# Fitting a nanobody to a bacterial plasmid stabilization protein

How does a binder grip a surface that is both oily and charged? This site on a bacterial plasmid stabilization protein mixes hydrophobic side chains with lysines, arginines and a glutamate, spread over helices and a strand. A nanobody must cover the oily parts without stranding the charges.

Target sequence: MVRLSRRAEKALLVLDARLQERVKEAIRELAGSPLSGKKLKGQFEGLRSYRLGPLRIVYRFTKDWLEVAFVDYRKDVYR

Starting nanobody: QVQLQESGGGLVQPGGSLTLSCAASGYGASKLTGGWFRQAPGKENEGVAAISSSGSRTTYADSVKGRFTISRDNAKDTVYLRMNSLKPEDTAIYYCASSRDLILSRLFWDYWGQGTQVTVSS

Predicted starting complex, target first:
């Protein structure tokens, strides 16, 4: 089961159509392979990051669900 | 092409119950995930519940868990939303939708009905 946070949903809405579709497909792939992303540390401990071109998908999961916490451009997020 | 038609909306008192129906037609309708979304005045469209094509898996928004039940009858190509313990906050236009995904986000849904109004008087 997959959910998107409001922040993640808003981020997808502003992407161009091609990039939006790439992110959607990556989310589907993560639902089947949730260990694919790299574990994050510090303020994002407990979350994982999956790289997709200029973007990353930051998410967490349990046995029963995966939640996309946010999607943003790499290197802009930690300022 | 899948076409969706909601029914069962109306006016109900707080604490009441209502069941919405979503009749689907078109090729492949029974192979799609069914879902319910809602939009209250001045608010964004939000996911309420979704059910897999077989009916074996369901998901709910936190705000409706324990009160709402999604189900389906694939012989009739119909998805249902049984709403119990209704609150004024549940007042909205309810839309059914269909998708290939079991993901409770409006962005993943391809086919939409026209909506049915549910009003819970306070």
């Amino acid at each position: 089961m997959v959910r998107l946070s409001r922040r993640a949903e808003k981020a997808l809405l502003v992407l161009d159509a091609r990039l939006q579709e790439r992110v959607k497909e990556a989310i589907r792939e993560l639902a089947g392979s949730p260990l694919s992303g790299k574990k994050l540390k510090g303020q994002f401990e407990g979350l994982r990051s999956y790289r997709l071109g200029p973007l990353r998908i930051v998410y967490r999961f349990t046995k029963d669900w995966l939640e996309v916490a946010f999607v943003d451009y790499r290197k802009d997020v930690y300022r | 092409q899948v076409q969706l038609q909601e029914s069962g909306g109306g006016l109900v008192q707080p604490g009441g119950s209502l069941t919405l129906s979503c009749a689907a037609s078109g090729y492949g309708a029974s192979k799609l995930t069914g879902g319910w979304f809602r939009q209250a005045p001045g608010k964004e469209n939000e996911g309420v519940a979704a059910i897999s094509s077989s009916g074996s898996r369901t998901t709910y928004a936190d705000s409706v868990k324990g009160r709402f039940t999604i189900s389906r009858d694939n012989a009739k190509d119909t998805v249902y939303l049984r709403m119990n313990s209704l609150k004024p906050e549940d007042t909205a236009i309810y839309y059914c939708a269909s998708s290939r995904d079991l993901i409770l986000s409006r962005l993943f849904w391809d086919y939409w009905g026209q909506g049915t109004q549910v009003t819970v008087s306070s």

The structures here are computed, so every effect on binding is a prediction and none is a measurement. Numbering is sequential along each chain, with no antibody scheme. Residues mentioned from M1 to R28 are the target's, and those from E44 upward are the binder's. Each round makes swaps in the incumbent, the best design so far.

## CDR3 against the strand and helices

Round 1. In CDR3, L104 makes a backbone hydrogen bond with the target's V2. What does L104Y do?

Result: It comes out behind in the prediction. The model cannot place the variant reliably, so any difficulty with tyrosine's bulk or hydroxyl remains a guess.

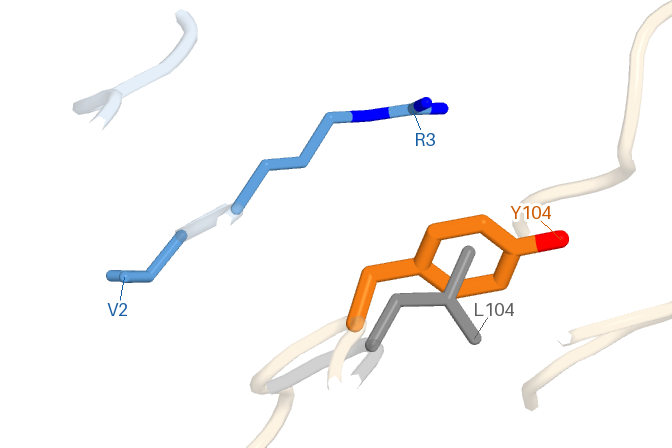
L104Y beside target V2 and R3, with the old side chain gray, the new one orange and target residues blue. In every panel, a dashed line is a polar contact in that particular model; the discussion ignores those that don't recur across predictions.

Round 2. CDR3's D101 lies against the target's R28 in a salt bridge. How does D101S fare?

Result: The prediction puts it behind, with no dependable binding geometry. Serine has no charge to offer R28, a likely cost.

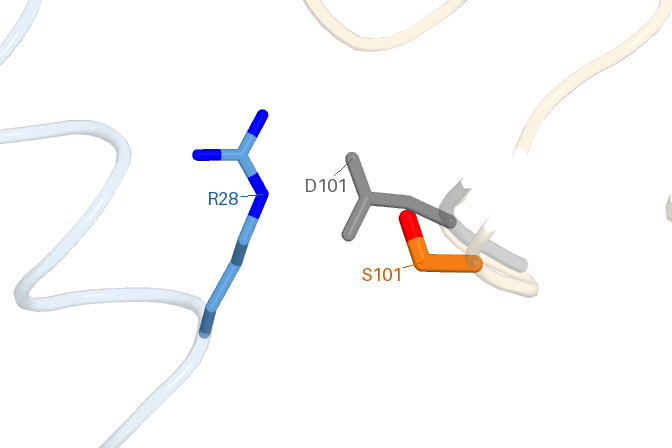
D101S beside target R28.

Round 3. S105, also in CDR3, touches the target's L4 and hydrogen-bonds to E9. What about S105E?

Result: This variant falls behind, and its predicted placement is uncertain. A longer, negative side chain may crowd L4 and repel E9.

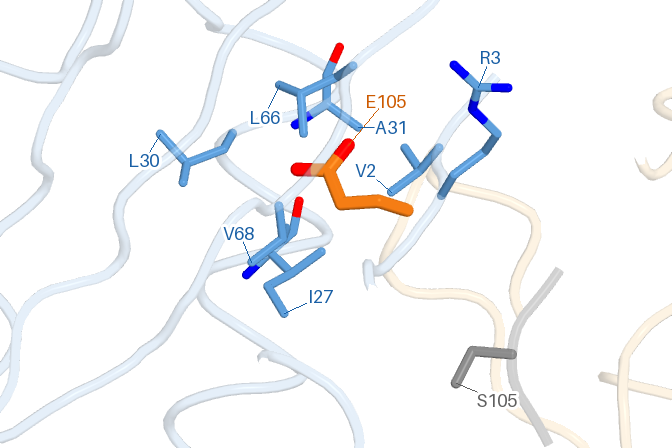
S105E overlaid on the earlier pose, with target residues including V2, R3 and I27.

Round 4. D101 pairs with R28, I103 rests on V2, and R106 grazes E9 and L13. What follows from D101W, I103K and R106D together?

Result: They come out behind in the prediction, without a trustworthy pose. Removing R28's partner, putting charge by V2 and bringing an acid near E9 could each contribute.

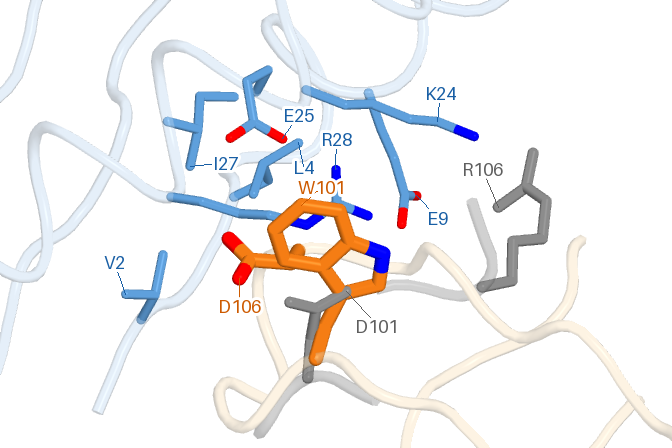
D101W and R106D overlaid on the earlier pose, with target residues including E9, K24 and R28.

## The helical face and nearby loop positions

Round 5. CDR2's T58 has no lasting target contact, and I103 rests on V2. L107 meets E9, L12 and L13, with a backbone hydrogen bond to K24. What do T58L, I103V and L107V bring?

Result: The trio comes out far ahead in the prediction and becomes the incumbent. L58 brushes M1, and V103 stays on V2. V107 keeps L12, L13 and the K24 bond while trading E9 for Q20, and binder F108 loses contact with R28. Smaller side chains may seat the loop better, though this round cannot divide the credit.

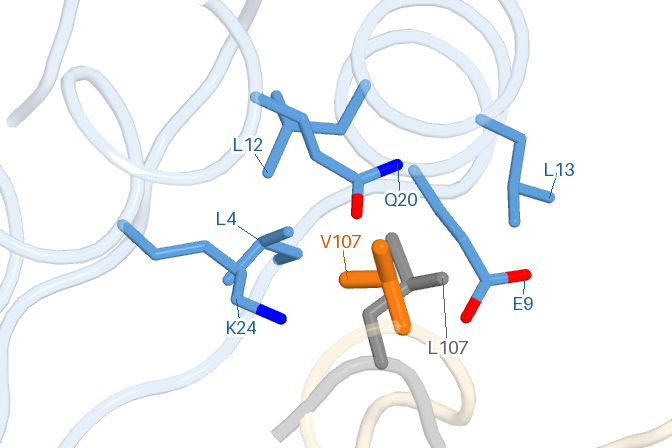
L107V among target residues including L12, L13, Q20 and K24.

Round 6. L104 now makes only glancing contact with V2. How does L104F compare?

Result: It lands behind in the prediction. F104 restores the backbone bond to V2, V107 gains side contact with K24, and F108 regains R28. Framework residue E44 moves away from the like-charged E9 but loses a salt bridge to K10, which may offset the gains.

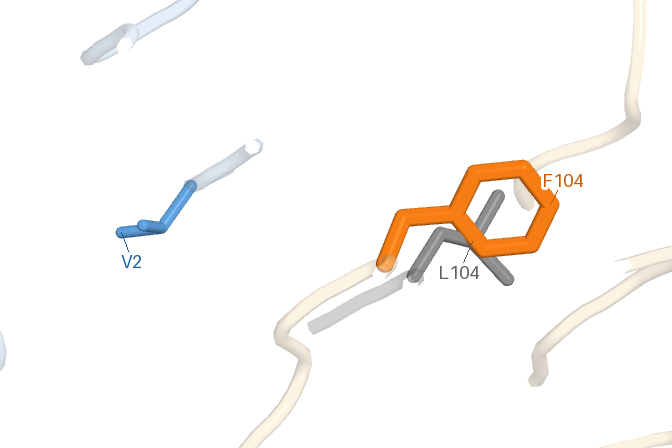
L104F beside target V2.

Round 7. V107 touches L12, L13 and Q20 and bonds to K24 through the backbone. What happens on returning to leucine, V107L?

Result: The prediction leaves it far behind, with no reliable pose. This isolates one of round 5's swaps and suggests that, in this loop, compact valine fits the helical face better.

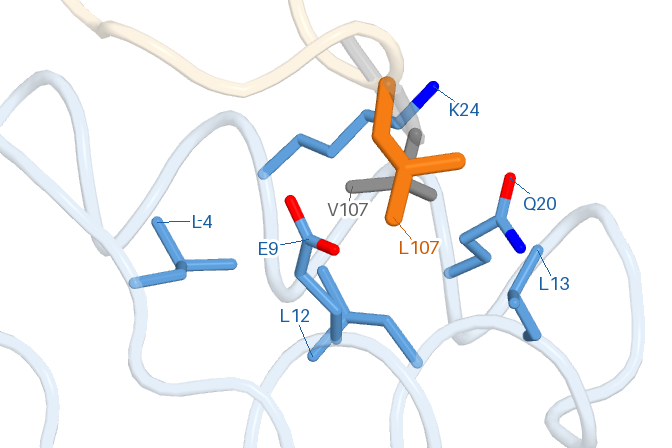
V107L among target residues including L12, L13, Q20 and K24.

Round 8. CDR3's W109 makes no consistent contact with the target. What comes of W109F?

Result: The swap comes out ahead in the prediction and is carried forward. F109 also stays clear of the target, while E44 no longer sits near E9. An indirect effect on loop shape is possible, but contacts at 109 explain nothing.

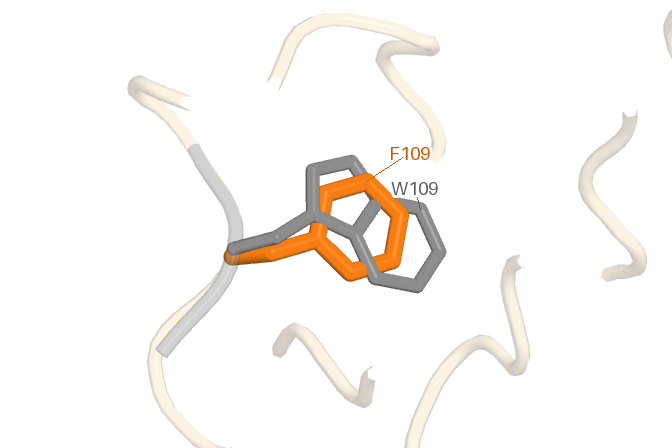
W109F, with no target residue near enough to draw.

Round 9. In CDR3, L102 covers M1, L104 skims V2, and F108 lies against L4, K24 and I27. How do L102M, L104Y and F108W perform?

Result: Together they finish far behind in the prediction, and the model settles on no clear pose. Added bulk may disturb the loop, but no single swap can be blamed.

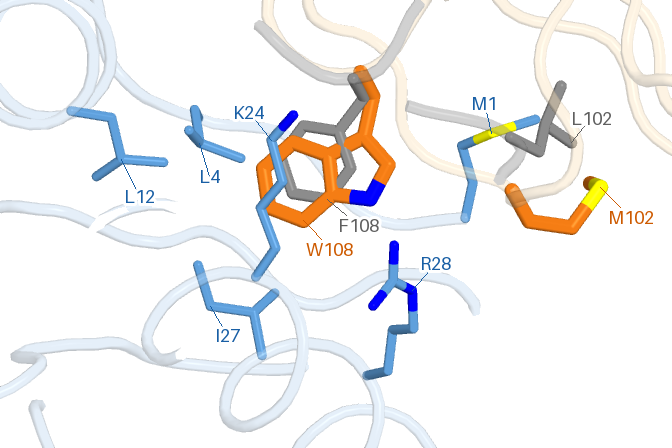
F108W and L102M with target residues including M1, L4, K24 and I27.

Round 10. D101 pairs with R28, V103 meets V2, and V107 sits by L12, L13, Q20 and K24. What about D101P, V103F and V107Q?

Result: Far behind is the predicted outcome, with the docking uncertain. Proline removes a charge and constrains the backbone, phenylalanine adds bulk, and glutamine brings polarity to the leucines. Any of these might hurt.

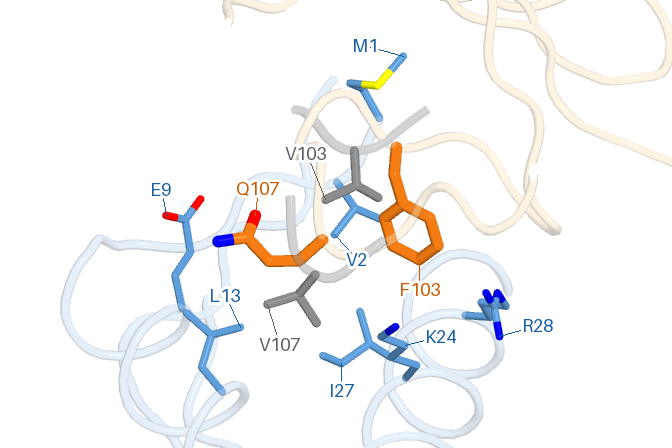
V107Q and V103F with target residues including V2, L13 and K24.

## Around the target's N terminus

Round 11. CDR2's R57 leans on the target's M1. How does R57W do?

Result: It comes out behind in the prediction. W57 still touches M1, so the contacts offer no clear reason.

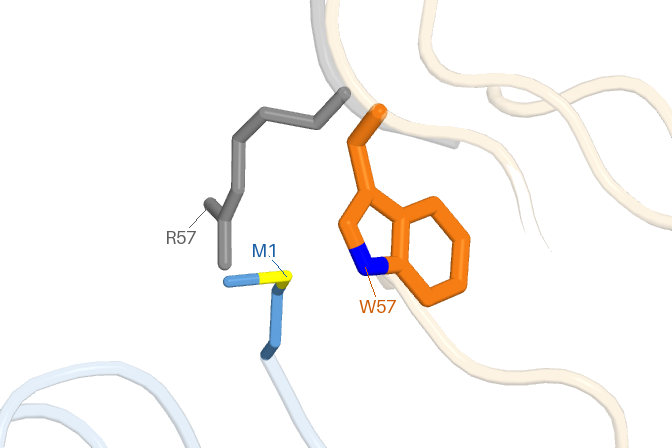
R57W beside target M1.

Round 12. L104 still only skims V2, and the incumbent now carries F109. What does L104F do here?

Result: This time the prediction puts it ahead, and it joins the incumbent. F104 and L102 both gain backbone hydrogen bonds to V2, and R106 settles against E9. Phenylalanine may help align the loop with the target's strand. Only position 109 differs from round 6, so the benefit appears to depend on context.

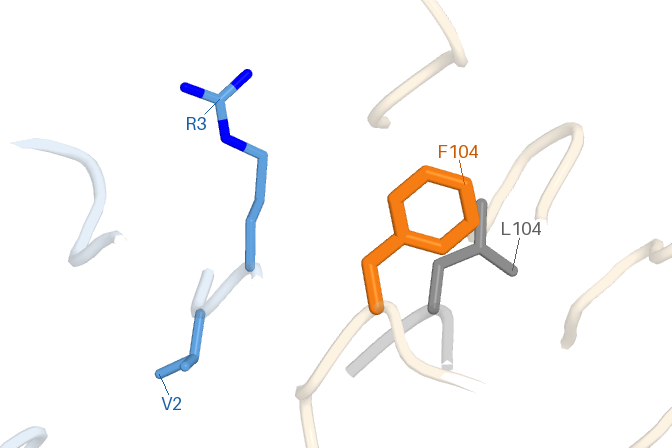
L104F beside target V2 and R3.

Round 13. In CDR2, A50 grazes M1 and T59 rests against it, while CDR3's D101 pairs with R28. What follows from A50I, T59I and D101K?

Result: The set drops far behind in the prediction. I59 keeps M1, I50 has no lasting contact, and L102 loses both M1 and its V2 bond. K101 puts positive charge against R28, a plausible cost, though the swaps are not separated.

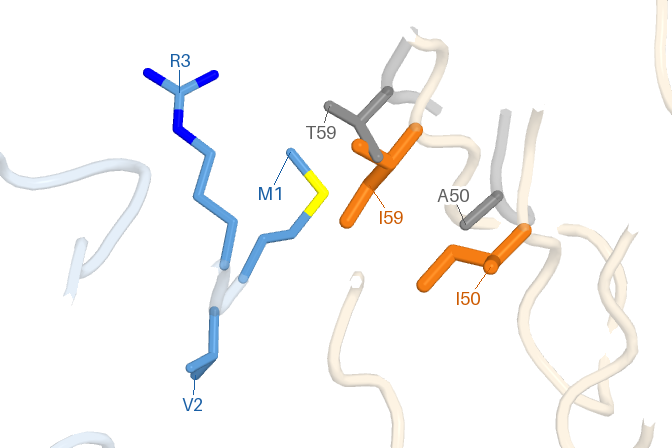
T59I and A50I near target M1, V2 and R3.

## R28 and the neighboring helical surface

Round 14. F108 lies against L4, K24 and I27. With target lysine and arginine nearby, what does F108D do?

Result: It comes out far behind in the prediction and cannot be placed with confidence. Aspartate probably leaves L4 and I27 uncovered, and the nearby positive charges seem not to compensate.

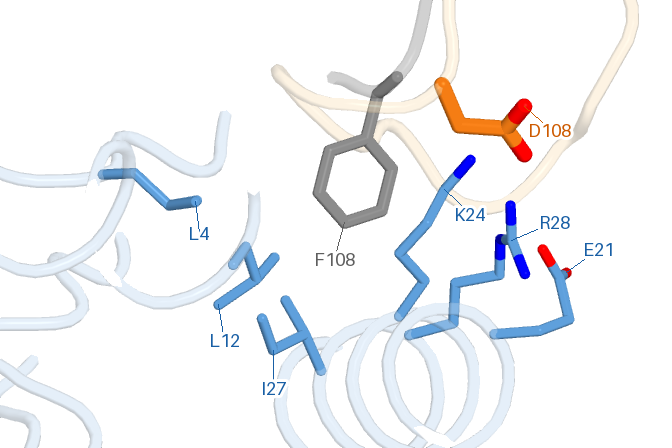
F108D overlaid on the earlier pose, with target residues including L4, K24, I27 and R28.

Round 15. D101 holds its salt bridge with R28. How does D101E, one carbon longer, compare?

Result: The prediction places it far behind. E101 keeps both the contact and the salt bridge, so the contacts do not explain the drop. Aspartate's shorter reach may suit the loop's geometry.

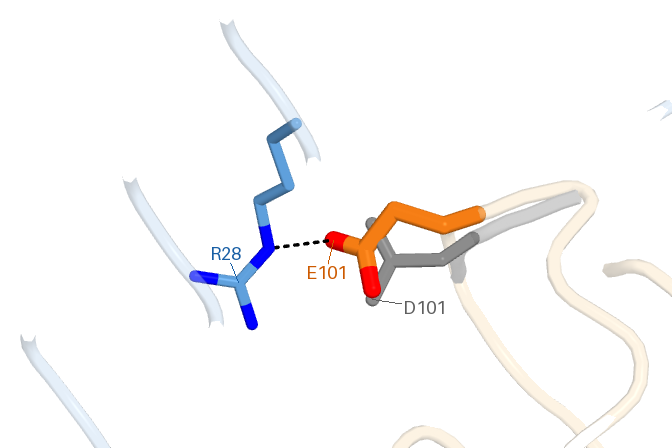
D101E beside target R28.

Round 16. D101 pairs with R28, L102 touches M1 and bonds to V2, and F108 covers L4, K24 and I27. What do D101S, L102I and F108W yield?

Result: They trail far behind in the prediction. I102 preserves leucine's contacts and W108 adds L12, but S101 lets go of R28. The lost salt bridge is a reasonable suspect, given round 2.

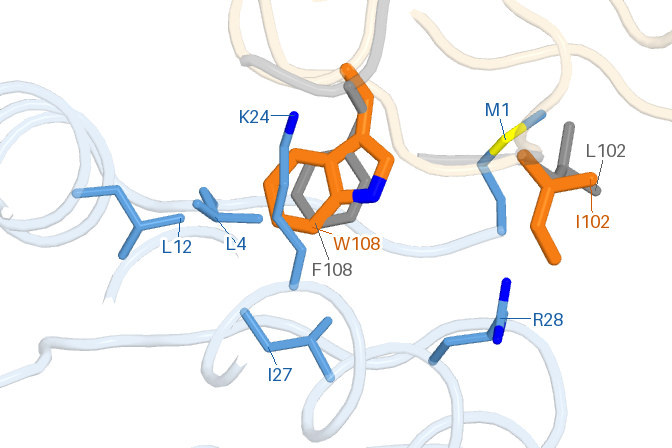
F108W and L102I with target residues including M1, L4, L12 and I27.

Round 17. L102 engages M1 and V2, V103 touches V2, and F108 meets L4, K24 and I27. What about L102Y, V103M and F108Y?

Result: This combination comes out far behind in the prediction. Y102 keeps M1 but loses the V2 bond, M103 reaches R28 as well as V2, and F104 picks up R3. Y108 hydrogen-bonds to K24's backbone and touches K24 and R28, leaving L4 and I27. R106 loosens from E9, and V107 from L12 and K24. The larger side chains appear to shift the loop.

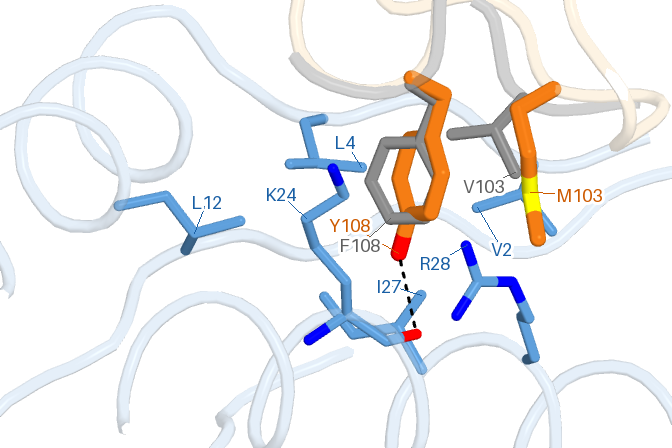
F108Y and V103M with target residues including V2, L4, K24, I27 and R28.

Round 18. V107 touches L12, L13, Q20 and K24, with a backbone bond to K24. How does V107E fare?

Result: It ends far behind in the prediction. E107 keeps the leucines and the backbone bond but loses side contact with Q20 and K24. R106 loses its hold on E9, salt bridge included. A carboxylate probably sits poorly against leucines and may disturb that neighboring pair.

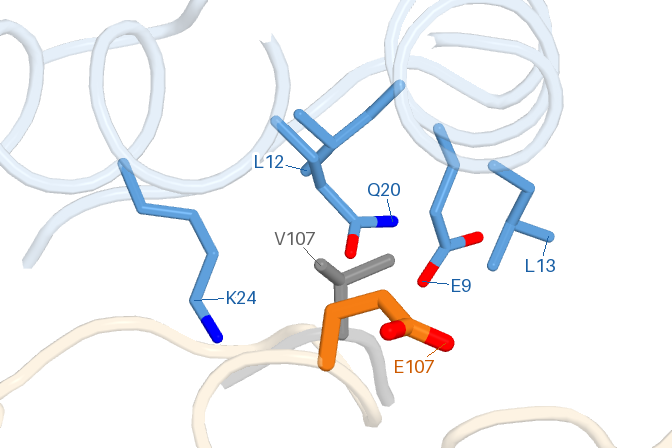
V107E among target E9, L12, L13, Q20 and K24.

## What the target wants

The best design is that of round 12, carrying T58L, I103V, L104F, L107V and W109F. It comes out far ahead of the start in the prediction, with a confidently modeled interface.

Final nanobody: QVQLQESGGGLVQPGGSLTLSCAASGYGASKLTGGWFRQAPGKENEGVAAISSSGSRLTYADSVKGRFTISRDNAKDTVYLRMNSLKPEDTAIYYCASSRDLVFSRVFFDYWGQGTQVTVSS

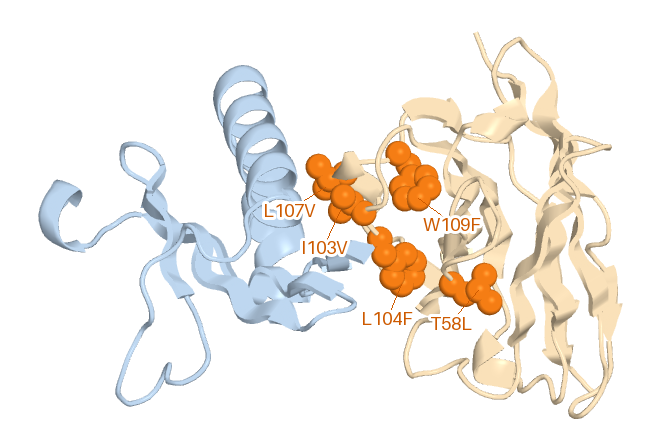
The final complex, with the target pale blue, the binder pale orange and side chains changed from the start as orange spheres.

The predictions favor a CDR3 that follows the target's strand, with L102 and F104 bonding to V2's backbone and V103 against V2. F104 comes out ahead only alongside F109. On the hydrophobic surface, they favor compact V107 against L12 and L13, and the ring of F108 over L4 and I27.

Around that core, they favor aspartate specifically at 101, facing R28, and small, polar S105 beside E9. The final model also pairs R106 with E9 and E44 with K10, though neither binder position is tested alone.

The predictions argue against acids at 105, 107 and 108, leucine at 107, tyrosine at 104, tryptophan at 57, and even a conservative replacement of D101. Larger rings at 108 also fare poorly, but appear only alongside other swaps.